A minibinder against glucose-inhibited division protein B

The starting design was a small protein with two helices and two strands, modelled against glucose-inhibited division protein B from Hujiaoplasma nucleasis. Its strands paired with the target's strands, and its helices lay against largely hydrophobic surfaces. All structures and all gains or losses in binding were computed, and none was checked by experiment.

Target sequence: MEFLNRLINLLDVNIHLIHGRAEELGIFNEFDIIMARAVAKLNILVEMALPMLKINGYFVAFKSIHYQEELDQAKHAIELLGGKVEKIINYTLTEDLQHVYILIRKIKHSPKIYPRSFAKIKKSPL

Starting binder: NKEDKKFFKVMLKVAIELVKEMKNEPLKIMLIFREDGDDDYIIIFKSKNKEKVIEALKKLLKELE

This is the structural model for those sequences.
Amino acid sequence: MEFLNRLINLLDVNIHLIHGRAEELGIFNEFDIIMARAVAKLNILVEMALPMLKINGYFVAFKSIHYQEELDQAKHAIELLGGKVEKIINYTLTEDLQHVYILIRKIKHSPKIYPRSFAKIKKSPL
Amino acid sequence: NKEDKKFFKVMLKVAIELVKEMKNEPLKIMLIFREDGDDDYIIIFKSKNKEKVIEALKKLLKELE
Repeated sequence: MEFLNRLINLLDVNIHLIHGRAEELGIFNEFDIIMARAVAKLNILVEMALPMLKINGYFVAFKSIHYQEELDQAKHAIELLGGKVEKIINYTLTEDLQHVYILIRKIKHSPKIYPRSFAKIKKSPL
Repeated sequence: NKEDKKFFKVMLKVAIELVKEMKNEPLKIMLIFREDGDDDYIIIFKSKNKEKVIEALKKLLKELE
């Protein structure tokens, strides 16, 4: 039996698996914590995630140690979508490789026009 | 793969720490895995009780060992 299916059956916690595009879920102001591992620029990731967060919810983005350029490029998108970078934490995934996670808190509502369609986000990131 | 498993463990540990630090009870958590394709694998945890969310995350972490 699949590991996740067994866990679903044993706990008082609803676990749902979705295969699709997060930007297309039609979810707004609902989640307390969103975490992403993705091969996408941070400005794309925040447009995906911040609209789905409640105020005071957190988005966690996992990035390489070379995150600073992506973060600078995403600053406008983060502010526009109602987010604020709260912490940047170094961690070690393997013995010699350091990574970071970026903790972004939602402090204001995202404008309702976001997220734009997946195609628009990919073609013309904020 | 083994690197993905290690990374998933880090995500779970960070989620546990965040749930413990939040003043409001977190009821809903989403984990998103976007690979080179355009599709996501999404795991959603919903619970009315943060201790049960922490318990579920810890059990999932233990199963990955």

The binder's first strand ran along target residues Asp32 to Val39, and its second along Asn14 to Gly20. Its first helix covered the target's Met35 and Phe62, and its second met the helix carrying Phe3 and Leu7. Each round mutated the best binder so far, the template, and was compared with it. Mutated residues always belonged to the binder, and the partners they touched to the target.

The first round changed proline 26 to lysine, isoleucine 29 to arginine and glutamate 35 to asparagine. The old residues touched the target's Asp32, Ile33 and, faintly, Val39, respectively. The combination was predicted to be damaging. Arg29 took over a salt bridge to target Glu30 from binder Lys28, and Lys26 had no stable partner. The strand seemed to have shifted, though no single mutation could be blamed.

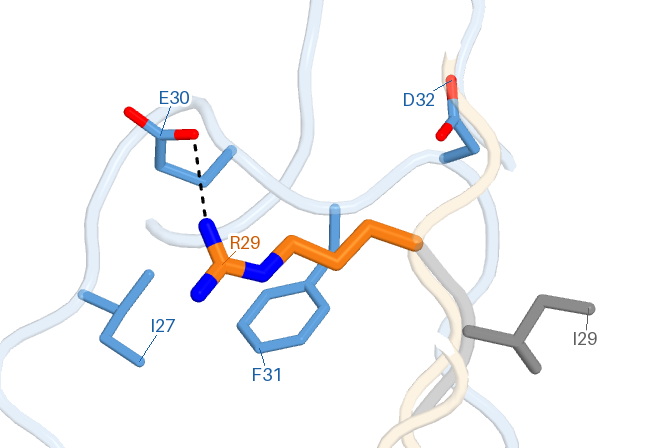
Isoleucine 29 to arginine near target Glu30, Phe31 and Asp32, with the old binder overlaid on the new pose, the old side chain gray, the new one orange and target residues blue. In every panel, a dashed line is a polar contact in that particular model; only those that persist from model to model count as bonds in the text.

Round two changed lysine 6 to arginine, where the first helix grazed the target's Leu93 and Thr94. This was predicted to be tolerated, and the template stayed. Arginine kept both the charge and the faint contacts.

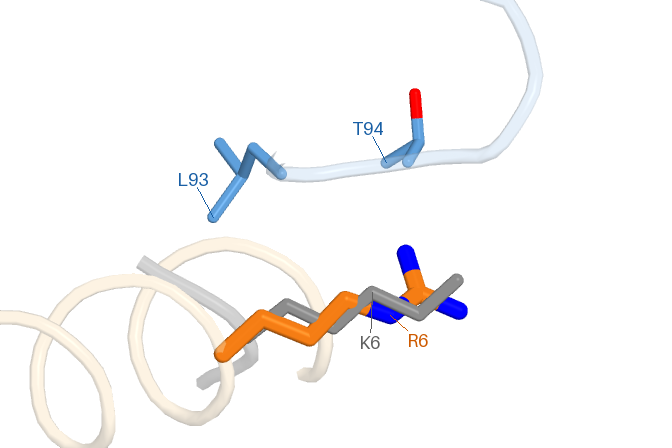
Lysine 6 to arginine, beside target Leu93 and Thr94.

Round three combined valine 14 to isoleucine, isoleucine 42 to methionine and glutamate 63 to tyrosine. Val14 lay on the target's Met35, Phe62 and Tyr101, Ile42 on Ile18 and Ala22, and Glu63 on Phe3. Predicted binding hardly moved, so none was kept. All held their partners, and Met42 also reached target Gly20 and Leu25, to no evident net benefit.

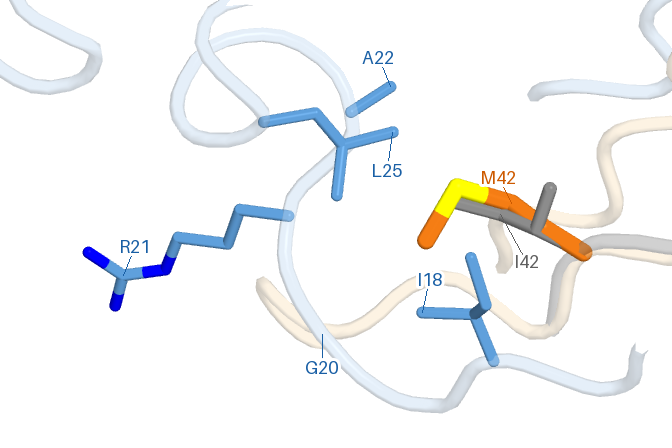
Isoleucine 42 to methionine, with target Ile18, Gly20, Ala22 and Leu25.

Next came glutamate 21 to arginine and lysine 46 to arginine. Glu21 skimmed the target's Lys87, while Lys46 rested on His16 and made a backbone bond to Asn14. The pair was predicted to be neutral and was dropped. Arg21 put a like charge near Lys87, and Arg46 left His16 but kept the backbone bond, suggesting that neither side chain mattered much.

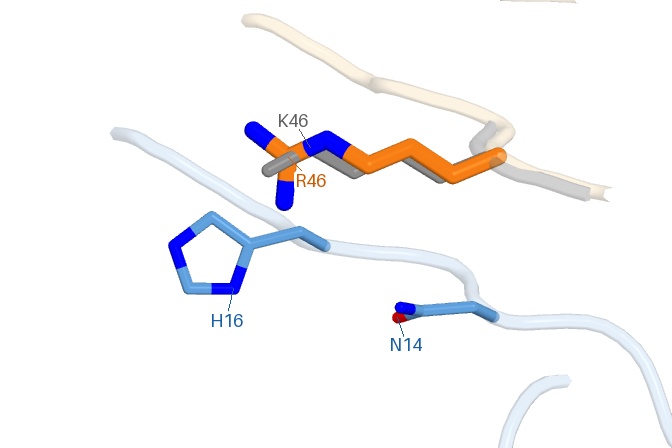
Lysine 46 to arginine, beside target Asn14 and His16.

Round five changed isoleucine 42 to tryptophan, at the strand position over the target's Ile18 and Ala22. The result was a poorer predicted binder. Tryptophan reached Leu25, but the binder's Ile32 lost target Met48, and its Arg34 lost a backbone bond to Val39. The rigid rings probably crowded the neighbouring strand, where flexible methionine had fitted.

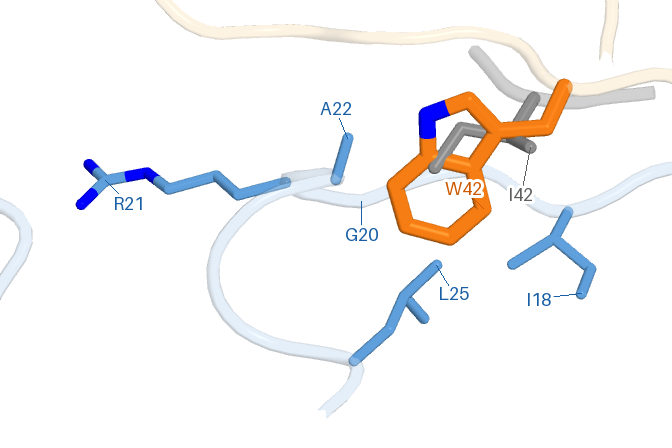
Isoleucine 42 to tryptophan, with target Ile18, Ala22 and Leu25.

Round six paired aspartate 39 to glutamate with glutamate 63 to tyrosine. The old residues touched the target's His19 and Phe3, respectively. This was predicted to be advantageous and became the template. Glu39 only brushed His19 and Gly20, while Tyr63 stayed on Phe3. An aromatic ring plausibly suited that hydrophobic partner, but the same tyrosine had brought no net gain in round three, so the credit remained uncertain.

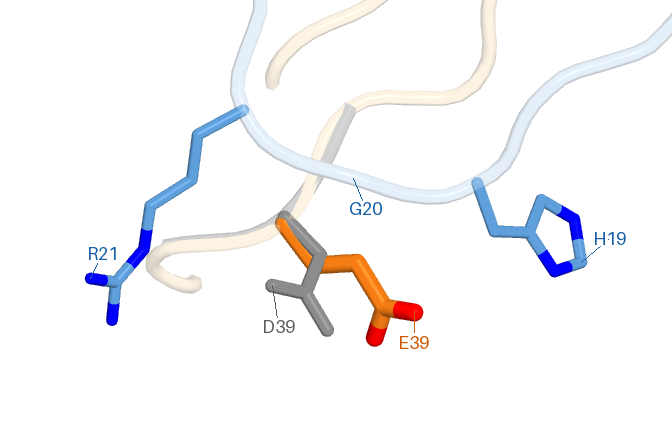
Aspartate 39 to glutamate, near target His19, Gly20 and Arg21.

Round seven changed methionine 30 to lysine. The methionine sat among the target's Phe31, Ile34 and Met52, with backbone bonds to Ile33 and Met35. The mutant was expected to be a much weaker binder. The backbone bonds survived, but Lys30 lost Met52, and binder Ile32 lost target Ile34 and Met48. Burying a charge costs it its surrounding water, and this hydrophobic patch probably offered nothing in return.

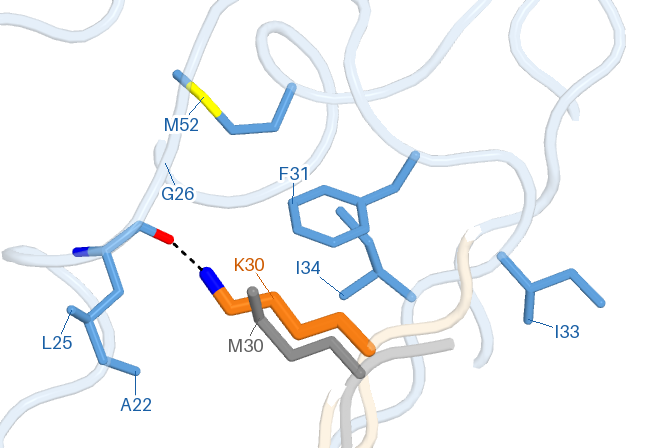
Methionine 30 to lysine, among target Phe31, Ile34 and Met52.

Round eight made arginine 34 to lysine and tyrosine 63 to glutamate. Arg34 formed a salt bridge with the target's Glu23 and backbone bonds with Arg37 and Val39, and Tyr63 lay on Phe3. Together they were predicted to be damaging. Lys34 kept the salt bridge but lost the Val39 bond, and Glu63 moved from Phe3 to Leu7 and Leu10. Either loss could have been responsible.

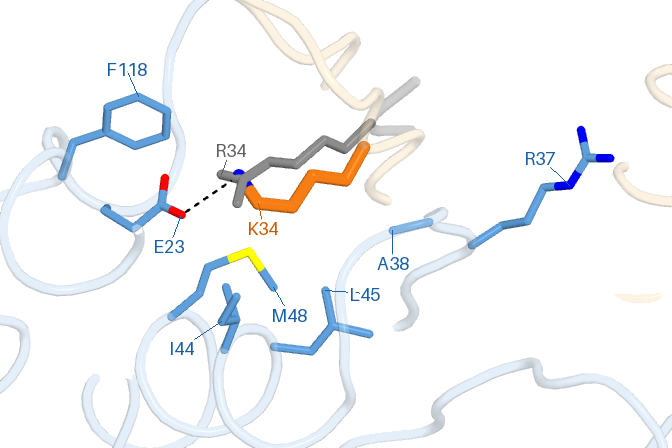
Arginine 34 to lysine, with target Glu23, Arg37, Ala38 and Met48.

Round nine changed leucine 27 to methionine, beside the target's Asp32. The prediction was essentially unchanged, and leucine stayed. Methionine made the same contact, and an acidic neighbour presumably had little preference between the two.

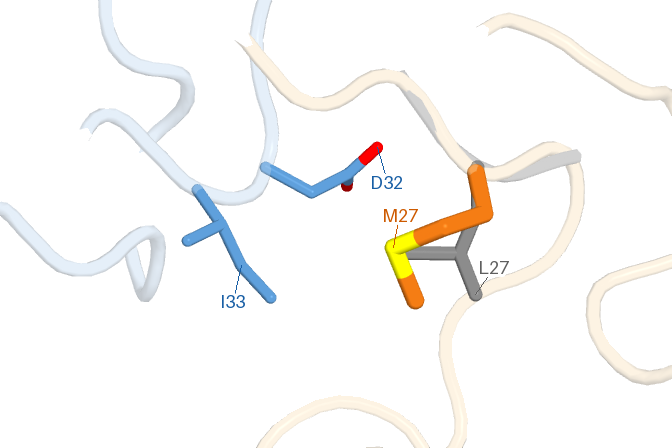
Leucine 27 to methionine, beside target Asp32 and Ile33.

In round ten the mutation was glutamate 3 to isoleucine, at a loop position with only a glancing contact to the target's Leu93. It gave a better predicted binder, which became the template. Ile3 had no lasting partner, although binder Ile43 now reached target Leu4. The contacts did not really explain the gain.

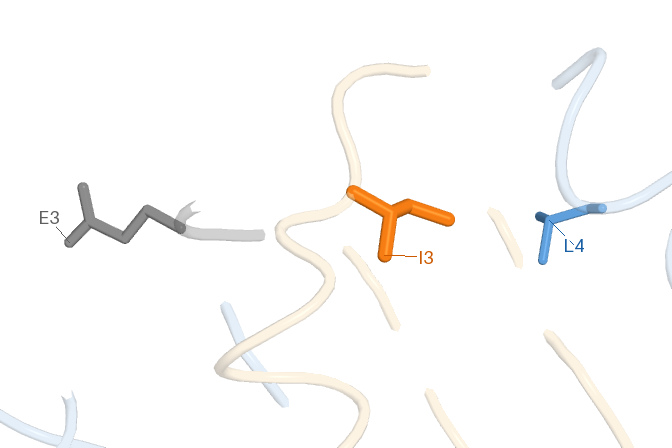
Glutamate 3 to isoleucine, with target Leu4 and the old binder overlaid on the new pose.

Round eleven tried methionine 30 to lysine on this template, where the methionine touched the target's Leu25 as well as Phe31, Ile34 and Met52. It was expected to be a weaker binder. Lysine lost Leu25 and Met52, and binder Ile32 again lost Ile34 and Met48, consistent with a charge disturbing the hydrophobic cluster.

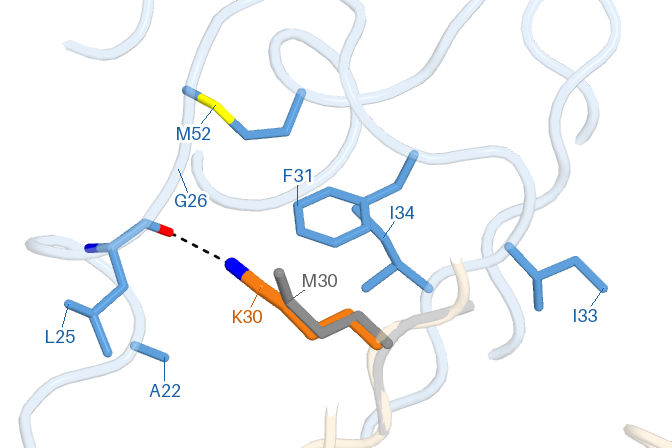
Methionine 30 to lysine, with target Leu25, Phe31, Ile34 and Met52.

Round twelve brought lysine 28 to tyrosine, isoleucine 29 to methionine and methionine 30 to glutamate. Lys28 made a salt bridge to the target's Glu30, Ile29 touched Ile33, and Met30 occupied its hydrophobic patch. A poorer predicted binder resulted. Met29 kept its partner, but Tyr28 gave up the salt bridge and a backbone bond to Ile33, and Glu30 of the binder lost Leu25 and Ile34. Both sets of losses may have contributed.

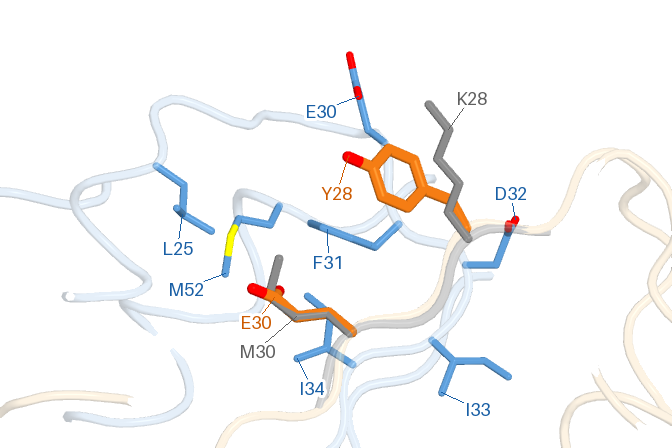
Methionine 30 to glutamate and lysine 28 to tyrosine, with target Glu30, Phe31, Ile34 and Met52.

Round thirteen joined methionine 30 to glutamine, in the same patch, with aspartate 38 to glycine. Asp38 bonded to the backbone of the target's Arg21, touched Phe118 and formed a salt bridge with Lys122. The pair was predicted to be damaging. Gln30 lost Leu25 and Ile34, and Gly38 kept only faint contacts. Even uncharged polarity may have been unwelcome at position 30, though the lost salt bridge could also explain the result.

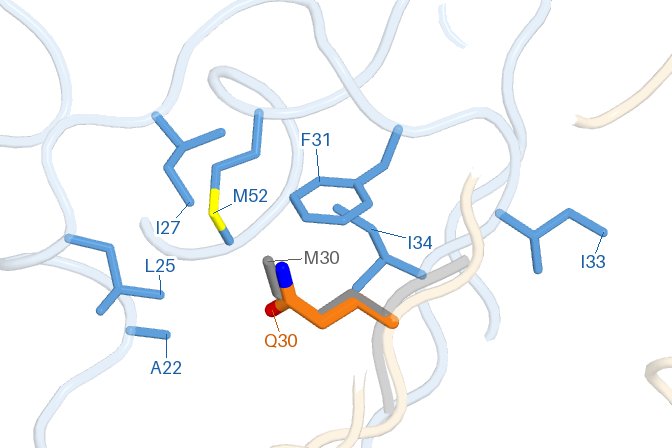
Methionine 30 to glutamine, with target Leu25, Phe31, Ile34 and Met52.

Round fourteen combined lysine 6 to arginine, lysine 46 to glutamate and leucine 60 to isoleucine. Lys6 grazed the target's Leu93 and Thr94, Lys46 met Asn14 and His16, and Leu60 lay on Leu7 and Leu11. This design was expected to be a stronger binder, and all three entered the template. Arg6 settled on Leu93, Glu46 kept just the backbone bond to Asn14, and Ile60 traded Leu7 for Leu4. Binder Lys52 also gained a salt bridge to target Asp12. Since Arg6 alone had been neutral earlier, the other two were likelier contributors, perhaps by reseating the second helix.

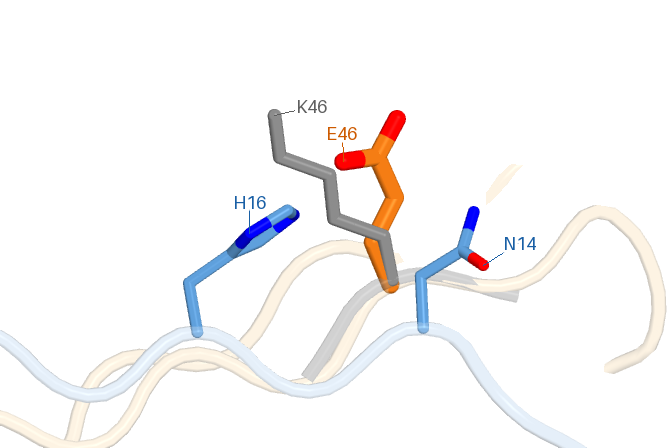
Lysine 46 to glutamate, beside target Asn14 and His16.

Round fifteen changed leucine 31 to methionine, opposite the target's Met35. The swap was predicted to be tolerated but was not kept. Met31 held the same contact, suggesting that either hydrophobic side chain would serve.

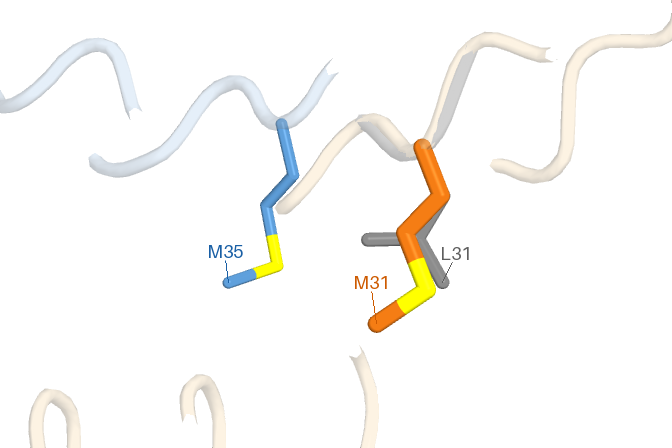
Leucine 31 to methionine, against target Met35.

Round sixteen made leucine 18 to phenylalanine and phenylalanine 45 to asparagine. Leu18 touched the target's Ile33 and Leu103, and Phe45 covered Ile15. This gave a far poorer predicted binder. Phe18 added Met35, Tyr58 and Val60, while Asn45 stayed on Ile15. Crowding at position 18, a polar group on a hydrophobic surface at 45, or both could have outweighed the added contacts.

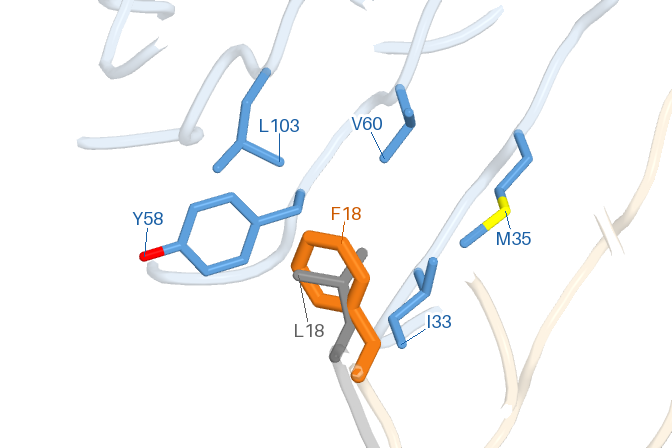
Leucine 18 to phenylalanine, with target Ile33, Met35, Tyr58, Val60 and Leu103.

Round seventeen changed lysine 28 to arginine, at the salt bridge to the target's Glu30. Predicted binding stayed level, and lysine was retained. Arginine preserved the bridge and the backbone bonds, so either positive residue seemed adequate.

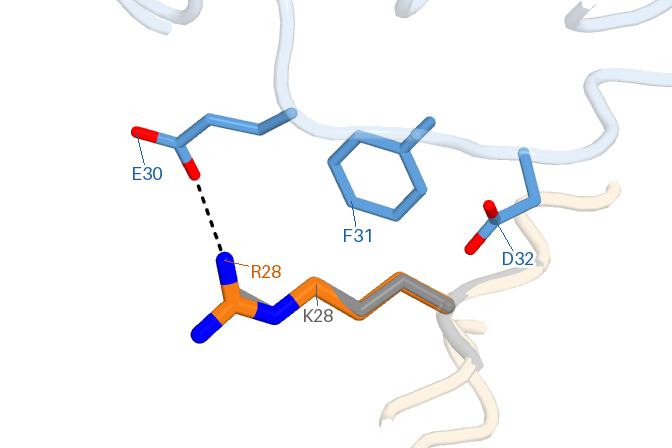
Lysine 28 to arginine, with target Glu30, Phe31 and Asp32.

Round eighteen introduced phenylalanine 45 to tryptophan and tyrosine 63 to histidine. Phe45 lay on the target's Ile15, while Tyr63 touched Phe3 and Leu7 and hydrogen-bonded to Arg6. The mutant was expected to be a weaker binder. Trp45 kept Ile15, and the shorter His63 kept its packing but lost the hydrogen bond. That loss may have mattered, as may tryptophan's bulk.

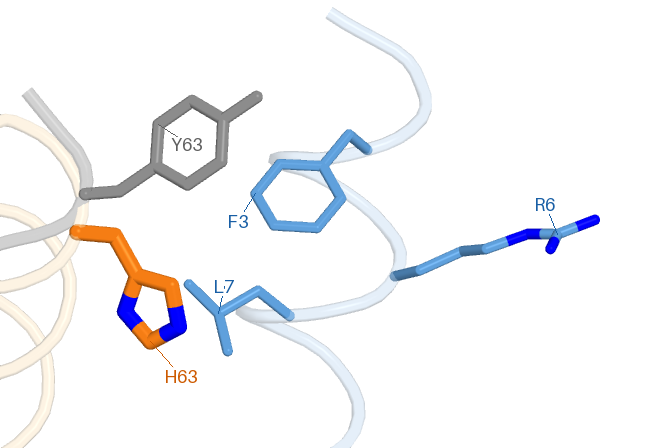
Tyrosine 63 to histidine, with target Phe3, Arg6 and Leu7.

Round nineteen changed isoleucine 42 to asparagine and lysine 52 to leucine. Ile42 rested on the target's Ile18 and Ala22, and Lys52 made the salt bridge to Asp12. These were predicted to be damaging. Asn42 gained hydrogen bonds to the backbone of Ile18 and Gly20 but lost Ala22, and Leu52 could not form the bridge. The new bonds apparently did not repay those losses.

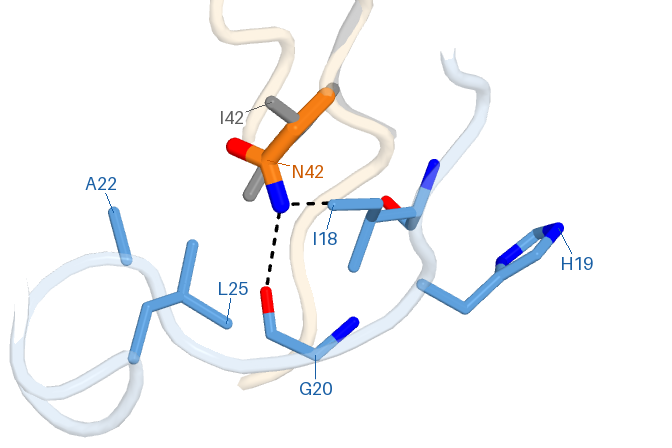
Isoleucine 42 to asparagine, with target Ile18, Gly20 and Ala22.

The best design was therefore the template from round fourteen, carrying Ile3, Arg6, Glu39, Glu46, Ile60 and Tyr63. It was a far better predicted binder than the start, with a confidently modelled interface.

Final binder: NKIDKRFFKVMLKVAIELVKEMKNEPLKIMLIFREDGDEDYIIIFESKNKEKVIEALKKILKYLE

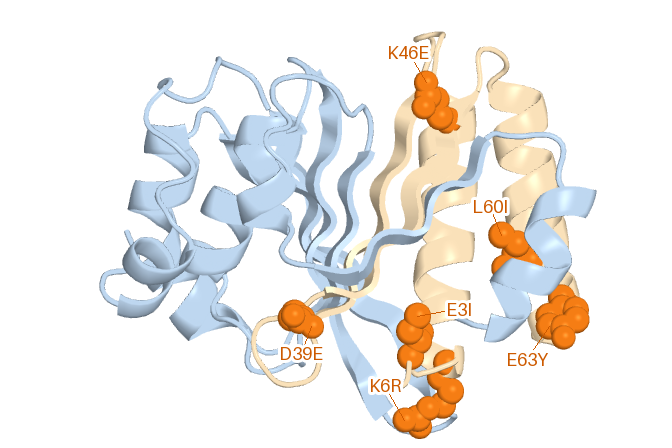
The final complex, with the target pale blue, the binder pale orange and side chains differing from the start as orange spheres.

Overall, the predictions favored two binder strands paired with the target's backbone and carrying well-fitted hydrophobic side chains. The clearest preference was for methionine at binder position 30, against the target's Phe31, Ile34 and Met52, with Ile32 packed alongside. Position 42 suited a medium-sized hydrophobic residue over target Ile18. The binder's Met11, Val14 and Leu18 covered the surface around target Met35. Evidence from combined mutations also supported keeping Phe45 over target Ile15 and Tyr63 against target Phe3.

Around that core, the favored design kept a positive residue at 28 for target Glu30, Arg34 for Glu23, Asp38 for Lys122 and Lys52 for Asp12, although none of these bridges was removed in isolation. The predictions argued against charged or polar side chains at 30, against tryptophan at 42 and, less certainly, against asparagine at 42 or 45 and extra bulk at 18, even when a substitution touched more of the target.